The target is a viral N-acetyltransferase.

Target sequence: MFSVKYFPNVDIDLLAEMASRLYDSYEYPRLEFSKREYLERVLLEGTTGSMFMCFEGDTPVGGITVSESMYDMHFNGTGQHVLNFVVLPHKHSAKIVRLLLNEHRTTLIRGGKDTWYSTTHRRDFYTLTTKYWRINV

Starting nanobody binder (both chains numbered sequentially): QVQLQESGGGLVQAGGSLRLSCAASGTTFKILGMGWYRQAPGKEREFVATIFTASITDYADSVKGRFTISRDNAKNTVYLQMNSLKPEDTAVYYCAVRLARRGAPDYWGQGTQVTVSS

Structure prediction before any mutation:
Amino acid sequence: MFSVKYFPNVDIDLLAEMASRLYDSYEYPRLEFSKREYLERVLLEGTTGSMFMCFEGDTPVGGITVSESMYDMHFNGTGQHVLNFVVLPHKHSAKIVRLLLNEHRTTLIRGGKDTWYSTTHRRDFYTLTTKYWRINV
Amino acid sequence: QVQLQESGGGLVQAGGSLRLSCAASGTTFKILGMGWYRQAPGKEREFVATIFTASITDYADSVKGRFTISRDNAKNTVYLQMNSLKPEDTAVYYCAVRLARRGAPDYWGQGTQVTVSS
Repeated sequence: MFSVKYFPNVDIDLLAEMASRLYDSYEYPRLEFSKREYLERVLLEGTTGSMFMCFEGDTPVGGITVSESMYDMHFNGTGQHVLNFVVLPHKHSAKIVRLLLNEHRTTLIRGGKDTWYSTTHRRDFYTLTTKYWRINV
Repeated sequence: QVQLQESGGGLVQAGGSLRLSCAASGTTFKILGMGWYRQAPGKEREFVATIFTASITDYADSVKGRFTISRDNAKNTVYLQMNSLKPEDTAVYYCAVRLARRGAPDYWGQGTQVTVSS
């Protein structure tokens, strides 16, 4: 049973715990960073935005951090970037990602202000893909 | 302006222990992490240990099992308990602080000398 909680300001302690477990669970961050370097980046990125965390019962299993609303030259109006995914290994990881992104979209619809949002997904060692969506238009 | 005050250095025999302290003051921003670096004469400064919020720690391989970092959040103070000291640990130890503020530099103490005699 999954539930998603919204944090209008990032819970830095929860983010640190999840980032530490993610670093220990996946090969990629260890190829690029020491644990210290990884945590410094994730926590600093989380200082100005919001967060969504998915729980299985009382256990956090995945989250996203989201930027404050900002301008992008391609859009009329402000929007938000999904900055980081901290989703632990799980047989339902695709569902966890969908639940997190759906809850973010719901908050944007309720807010009615932002006109776009983006996500970035690493496709392989060499390639990142960023997608943008319109909302509230 | 952030001010860092290190203490606890000194001369100790090999196999002995020291405890370093570093107190941070002069900021209202949350401290994301505090840590220790060291520099021996003629060598580059190297990472020793760091502690982040939620007590997440990381250590250099050369000190794992011998050194323990801890933090008193109420006092914005970090401690480095150094046990089983070796002559190779001889260095100036610097405290470093990272604030919850984009664009802020790392802040460094003036350093405290640790000398381990054989």

All structures and binding effects here are computed predictions, which only experiments could confirm.

## Step 1: position 53

Q: The binder's T53, in CDR2, rests against target I12 and hydrogen-bonds to target D13. What follows from T to P at position 53?

A: The replacement is predicted to be highly advantageous, and this design becomes the parent sequence, on which later steps build. P53 gives up the hydrogen bond but meets target I12, D13 and L43, while binder L32 also reaches I12. Proline's nonpolar ring probably suits this hydrophobic patch and may stiffen the loop.

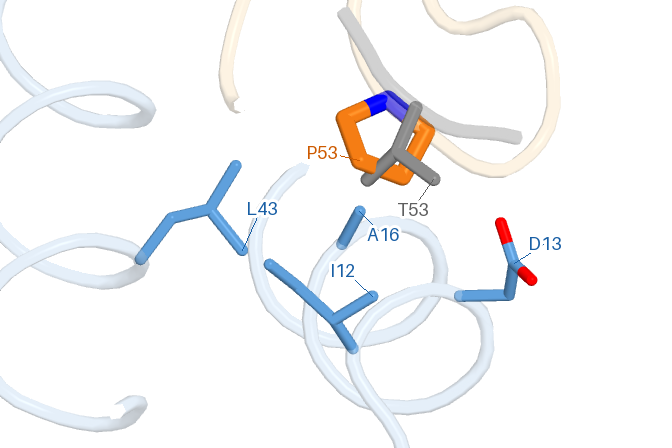
T to P at position 53 near target I12, D13, A16 and L43, with the old side chain gray, the new one orange and target residues blue. Here and below, any dashes link polar atoms that lie close in one sampled model; the text counts only contacts that most of the models share.

## Step 2: positions 52, 53, 56 and 102

Q: Binder F52 lies against target R36, L39, E40 and L43, P53 against I12, D13 and L43, and I56 against A16 and S20. R102, in CDR3, grazes target L44 and T48. How does the binder fare with F to Y at position 52, P to D at 53, I to F at 56 and R to S at 102?

A: It is predicted to bind far worse, with no reliable placement on the target. Three central contacts change together, so no single cause can be identified.

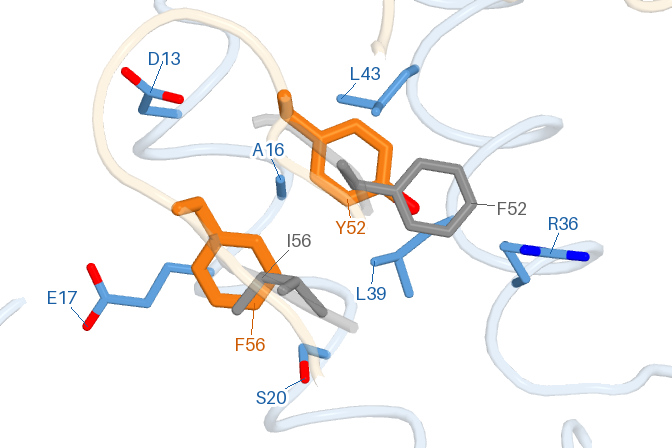
F to Y at position 52 and I to F at 56, near target A16, S20, R36 and L43.

## Step 3: position 52

Q: The ring of binder F52 spans target R36, L39, E40 and L43. What does F to V at position 52 do alone?

A: This is far inferior by the score, and the binding arrangement becomes uncertain. Valine is hydrophobic too, but probably too short to cover the same surface.

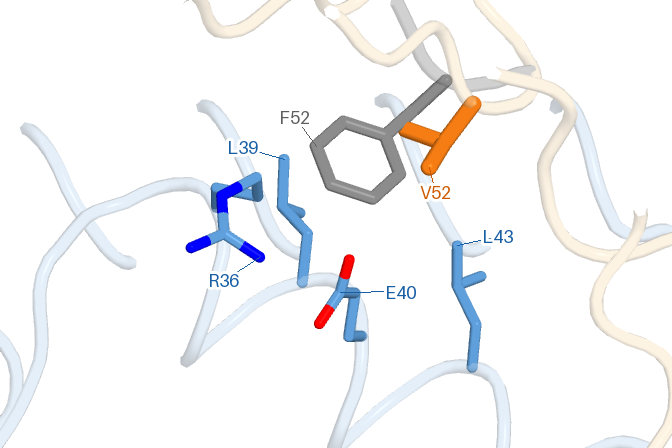
F to V at position 52, with target R36, L39, E40 and L43.

## Step 4: position 56

Q: Binder I56 sits against target A16 and S20. What is the effect of I to F at position 56?

A: The prediction is that it is severely damaging, leaving no dependable model of the complex. An aromatic ring may be too bulky so close to the target's helix.

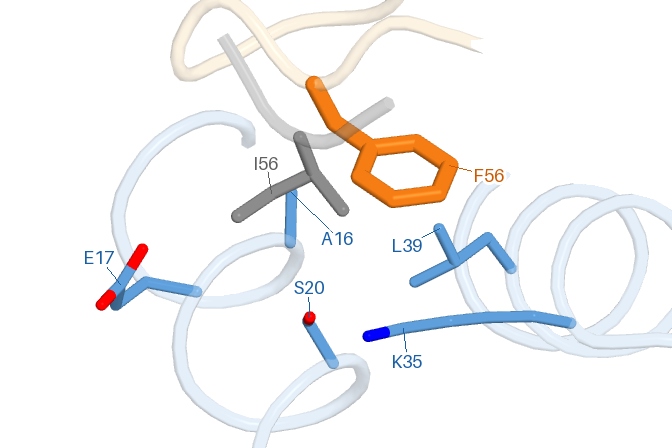
I to F at position 56, near target A16, S20 and L39.

## Step 5: positions 50 and 57

Q: In CDR2, T50 contacts target R36, and T57 brushes target K35. What comes of T to D at position 50 with T to V at 57?

A: The pair is predicted to bind much worse. D50 forms a salt bridge with R36, while V57 has no lasting contact. Binder D58 loses its hydrogen bond to the R36 backbone, F52 loses target L43, and L32 loses target I12. The new charge pair may come at the expense of the surrounding fit, though position 57 could contribute.

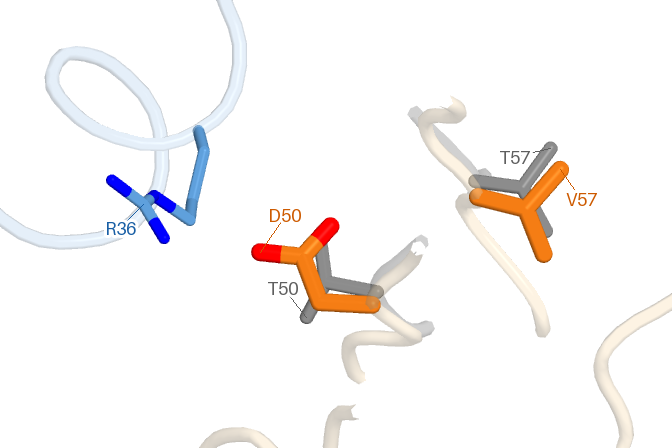
T to D at position 50 and T to V at 57, with target R36.

## Step 6: positions 53 and 58

Q: Binder P53 touches target I12, D13 and L43, while D58 lies against target R36 and hydrogen-bonds to its backbone. What about P to T at position 53 with D to F at 58?

A: By the score, this is greatly inferior. T53 holds only D13, and F58 meets target K35, R36 and L39 but cannot make the side-chain hydrogen bond. Binder A54 loses its bond to D13, I56 leaves target S20, and R98 stops leaning on target E40. Undoing step 1 probably explains some of the drop.

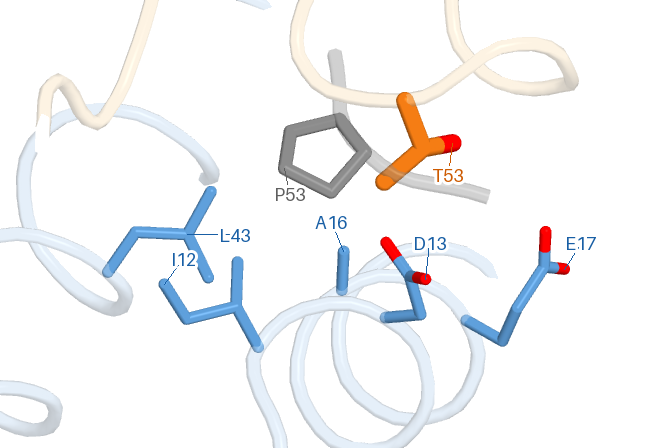
P to T at position 53, near target I12, D13 and L43.

## Step 7: positions 32, 52, 58 and 100

Q: Binder L32, in CDR1, contacts target I12, L43 and L44, and A100, in CDR3, contacts T47. F52 and D58 both meet target R36. What happens with L to G at position 32, F to Y at 52, D to N at 58 and A to F at 100?

A: Predicted binding is far worse, and no trustworthy placement emerges. Glycine removes a hydrophobic side chain, but any of the replacements could be responsible.

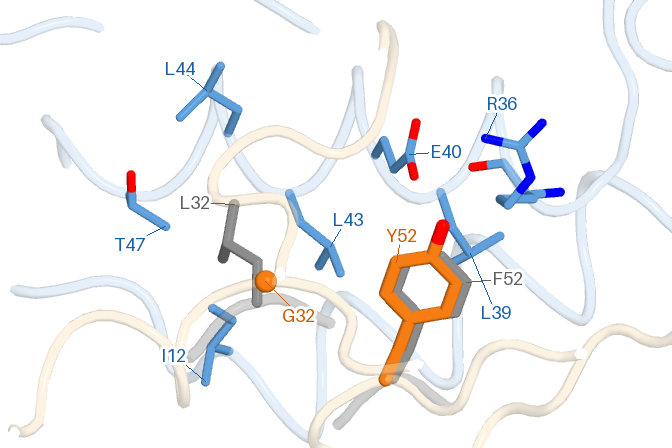
F to Y at position 52 and L to G at 32, overlaid on the parent's pose near target R36, L43 and L44.

## Step 8: positions 32, 52, 53 and 58

Q: Binder L32, F52 and P53 surround target L43, and D58 bonds to target R36. How do L to P at position 32, F to L at 52, P to L at 53 and D to Y at 58 perform?

A: Together they are predicted to be very damaging, and the binder's position is unresolved. Staying nonpolar around L43 is not enough in this combination, perhaps because shape matters too.

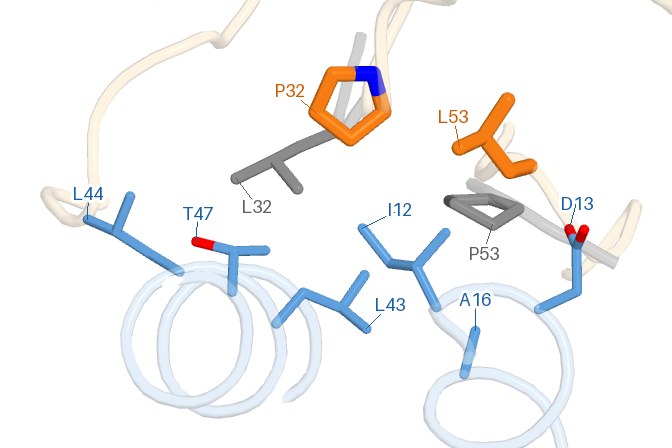
L to P at position 32 and P to L at 53, overlaid on the parent's pose near target I12, L43 and L44.

## Step 9: position 32

Q: Binder L32 nestles against target I12, L43 and L44. What does L to F at position 32 bring?

A: The variant is predicted to bind worse. F32 keeps L43 and L44 but trades I12 for target E40, suggesting that the larger ring fits this patch less well.

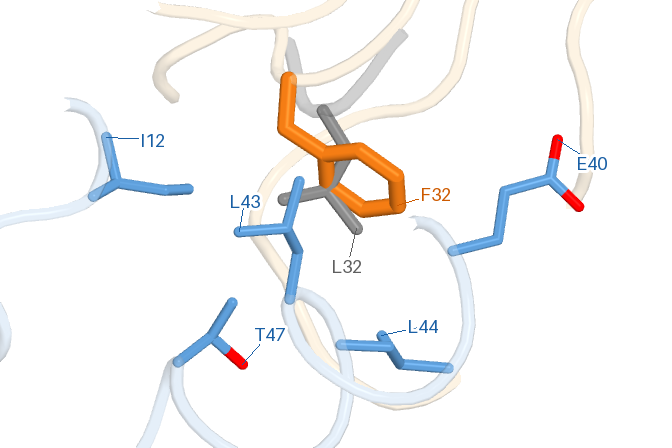
L to F at position 32, with target I12, E40, L43 and L44.

## Step 10: positions 56 and 98

Q: Binder I56 touches target A16 and S20, and R98, in CDR3, forms a salt bridge with target E40. What results from I to W at position 56 and R to D at 98?

A: The design is far inferior by the score and has no convincing bound arrangement. Tryptophan may crowd the helix, echoing step 4, and aspartate could repel E40.

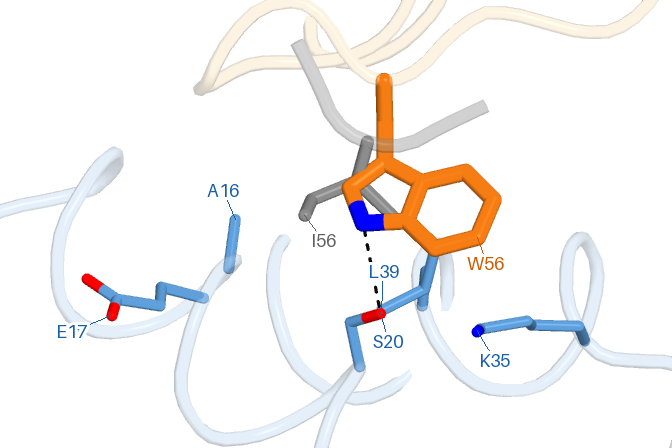
I to W at position 56, near target A16, S20 and L39.

## Step 11: positions 52 and 54

Q: Binder F52 covers target R36, L39, E40 and L43, while A54 touches target D13 and bonds to it through the binder's backbone. What follows F to V at position 52 with A to N at 54?

A: Much worse binding is predicted, without a reliable placement. V52 alone does the same in step 3, so little can be learned about asparagine.

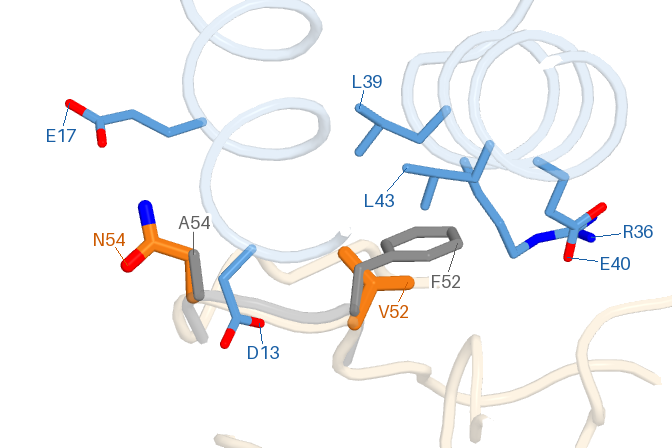
F to V at position 52 and A to N at 54, near target D13, R36 and L43.

## Step 12: position 32

Q: Binder L32 meets target I12, L43 and L44. How does L to I at position 32 compare?

A: It is predicted to be tolerated, scoring about the same, and the parent sequence stays. I32 keeps all these partners, although binder R98 no longer presses against target E40. Similar size and hydrophobicity probably make it a workable substitute.

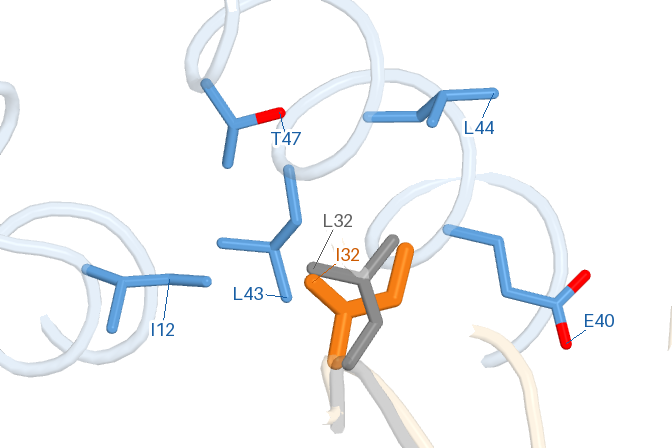
L to I at position 32, with target I12, L43 and L44.

## Step 13: positions 55 and 98

Q: Binder S55, in CDR2, has no stable target contact, and R98 makes a salt bridge with target E40. What do S to D at position 55 and R to L at 98 do?

A: The pair is superior by the score and enters the parent sequence. D55 also stays clear of the target, while L98 rests against E40 without a charge pair. Leucine may fit the nonpolar stem of the glutamate, but neither replacement can be credited separately.

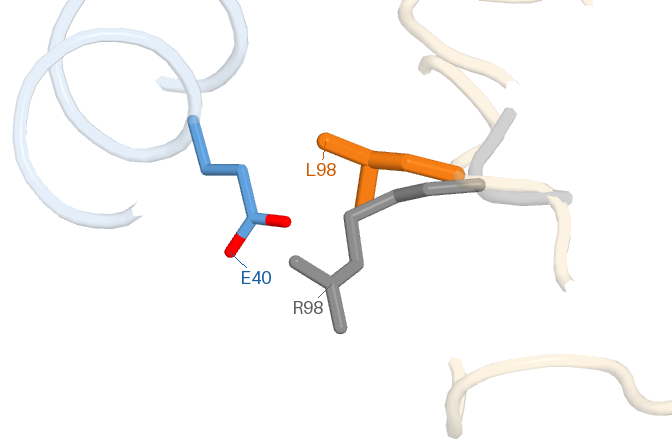
R to L at position 98, with target E40.

## Step 14: positions 32, 53, 54 and 100

Q: Binder L32 now contacts target I12, L43, L44 and T47, and P53 contacts I12, D13, A16 and L43. A54 bonds to target D13, and A100 skims T47. What about L to D at position 32, P to A at 53, A to T at 54 and A to G at 100?

A: This set is predicted to be severely damaging, and the complex cannot be modelled with confidence. A charge facing the hydrophobic patch is one plausible cause among several.

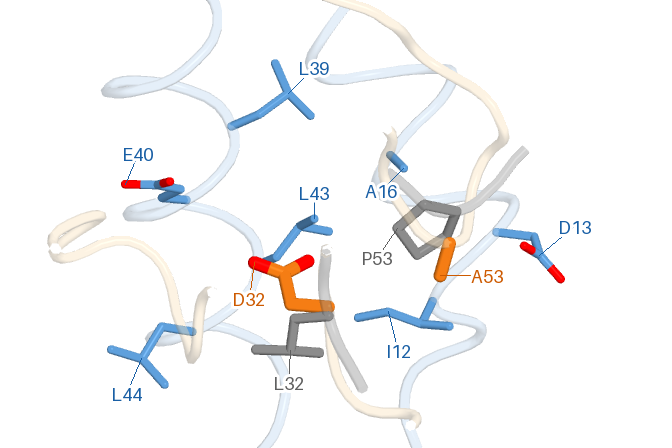
P to A at position 53 and L to D at 32, overlaid on the parent's pose near target I12, L43 and L44.

## Step 15: position 50

Q: Binder T50 lies beside target R36. What is the outcome of T to L at position 50?

A: The design is predicted to bind far worse. L50 still touches R36, and binder K30 loses target I12, which hardly explains so large a drop. With step 5, this suggests that threonine's compact, uncharged side chain suits the space.

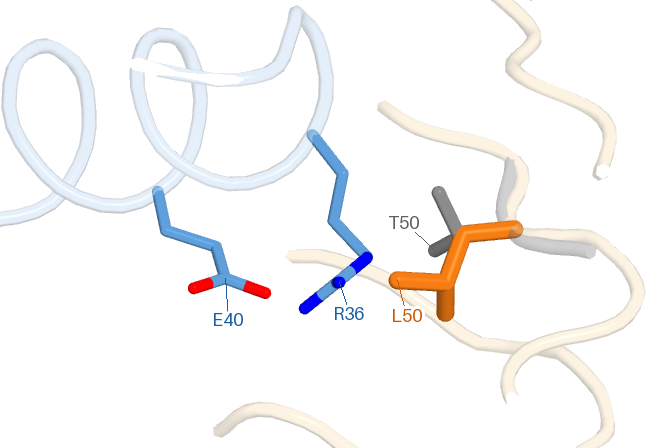
T to L at position 50, with target R36 and E40.

## Step 16: positions 56, 101, 104 and 106

Q: Binder I56 contacts target A16 and S20. In CDR3, R101 grazes target L44, while A104 and D106 have no consistent partners. How do I to V at position 56, R to E at 101, A to G at 104 and D to L at 106 fare?

A: The combination is predicted to be advantageous and becomes the parent sequence. V56 keeps A16 and S20 and adds target L39. E101 and G104 brush L44, and L106 brushes target E40. The smaller valine may settle closer to the target, though the gain belongs to the whole set.

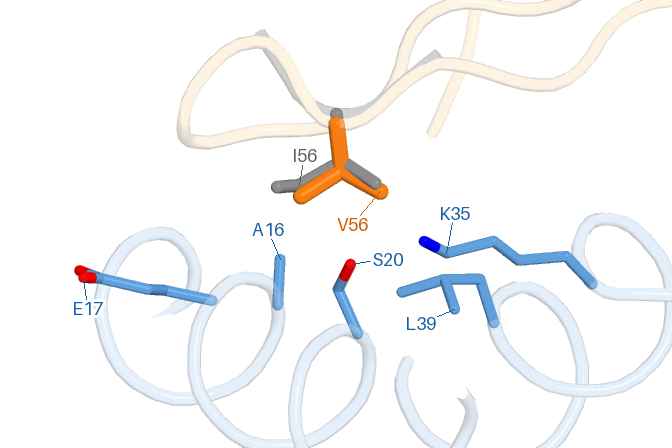
I to V at position 56, near target A16, S20 and L39.

## Step 17: positions 54 and 103

Q: Binder A54 touches target D13 and makes a backbone hydrogen bond to it, while G103, in CDR3, has no regular contact. What comes of A to G at position 54 with G to S at 103?

A: The result is markedly inferior by the score. The binder shifts, G54 lets go of D13, P53 loses target A16, and S103 meets target Y26. Glycine may loosen CDR2, or serine may favor the shifted arrangement.

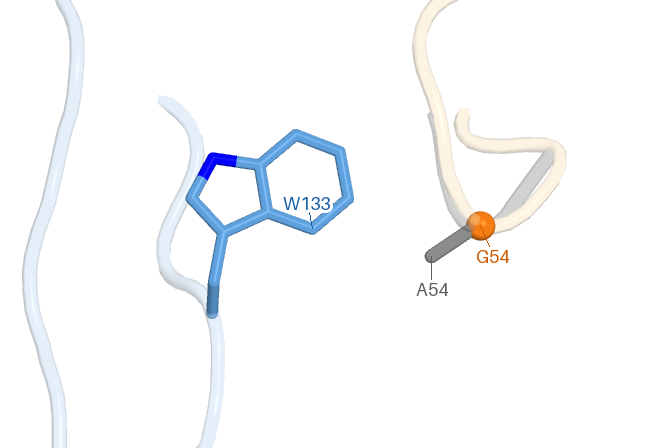
A to G at position 54, with the earlier binder overlaid on the new pose near target W133.

## Step 18: position 98

Q: Binder L98 rests against target E40. What does L to H at position 98 do?

A: This replacement is predicted to be strongly damaging. H98 still meets E40, so the contacts offer no explanation. Its rigid, polar ring may fit less well than the flexible chains of leucine or arginine.

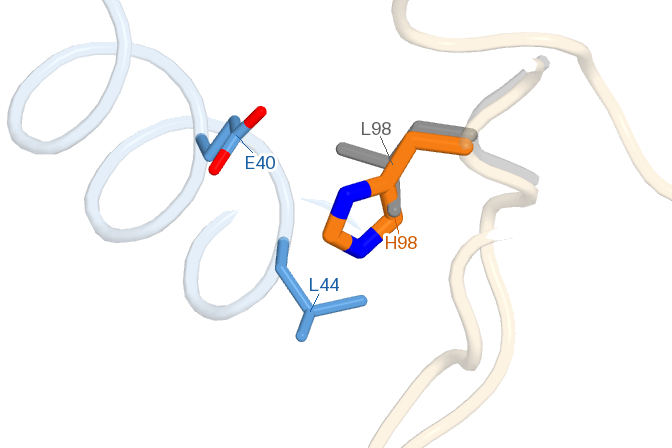
L to H at position 98, with target E40 and L44.

## What the target wants

The best design, from step 16, carries the replacements of steps 1, 13 and 16. It is predicted to bind far better than the starting nanobody, with a confidently modelled interface.

Final sequence: QVQLQESGGGLVQAGGSLRLSCAASGTTFKILGMGWYRQAPGKEREFVATIFPADVTDYADSVKGRFTISRDNAKNTVYLQMNSLKPEDTAVYYCAVLLAERGGPLYWGQGTQVTVSS

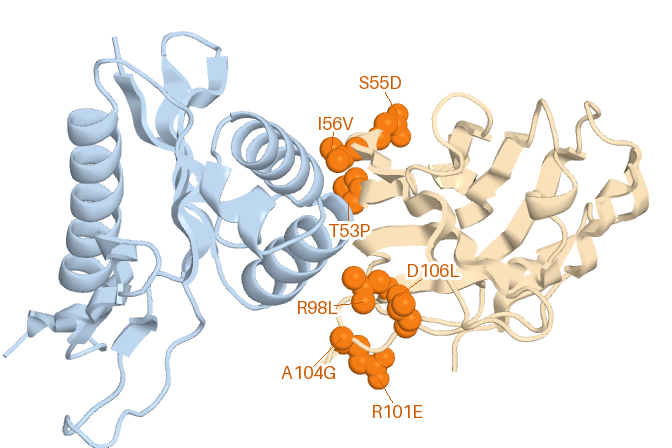
The final complex, with the target pale blue, the binder pale orange and side chains that differ from the start as orange spheres.

The predictions favor a closely fitted, mostly nonpolar face against the target's helices. Binder P53 covers target I12, D13, A16 and L43, and F52 spans R36, L39, E40 and L43. Position 32 suits leucine or isoleucine beside target L43 and L44, and position 56 suits valine or isoleucine against A16 and S20.

Polar contacts frame this core. Target R36 hydrogen-bonds to binder D58 and framework Y37, and lies against binder F47 and the compact T50. The backbone of binder A54 holds target D13. At position 98, the favored designs set leucine against target E40, with no salt bridge needed.

Single replacements argue against phenylalanine at binder positions 32 and 56, valine at 52, leucine at 50 and histidine at 98. Combined replacements also suggest caution with added charge at 32 or 50 and with disturbing A54 or D58.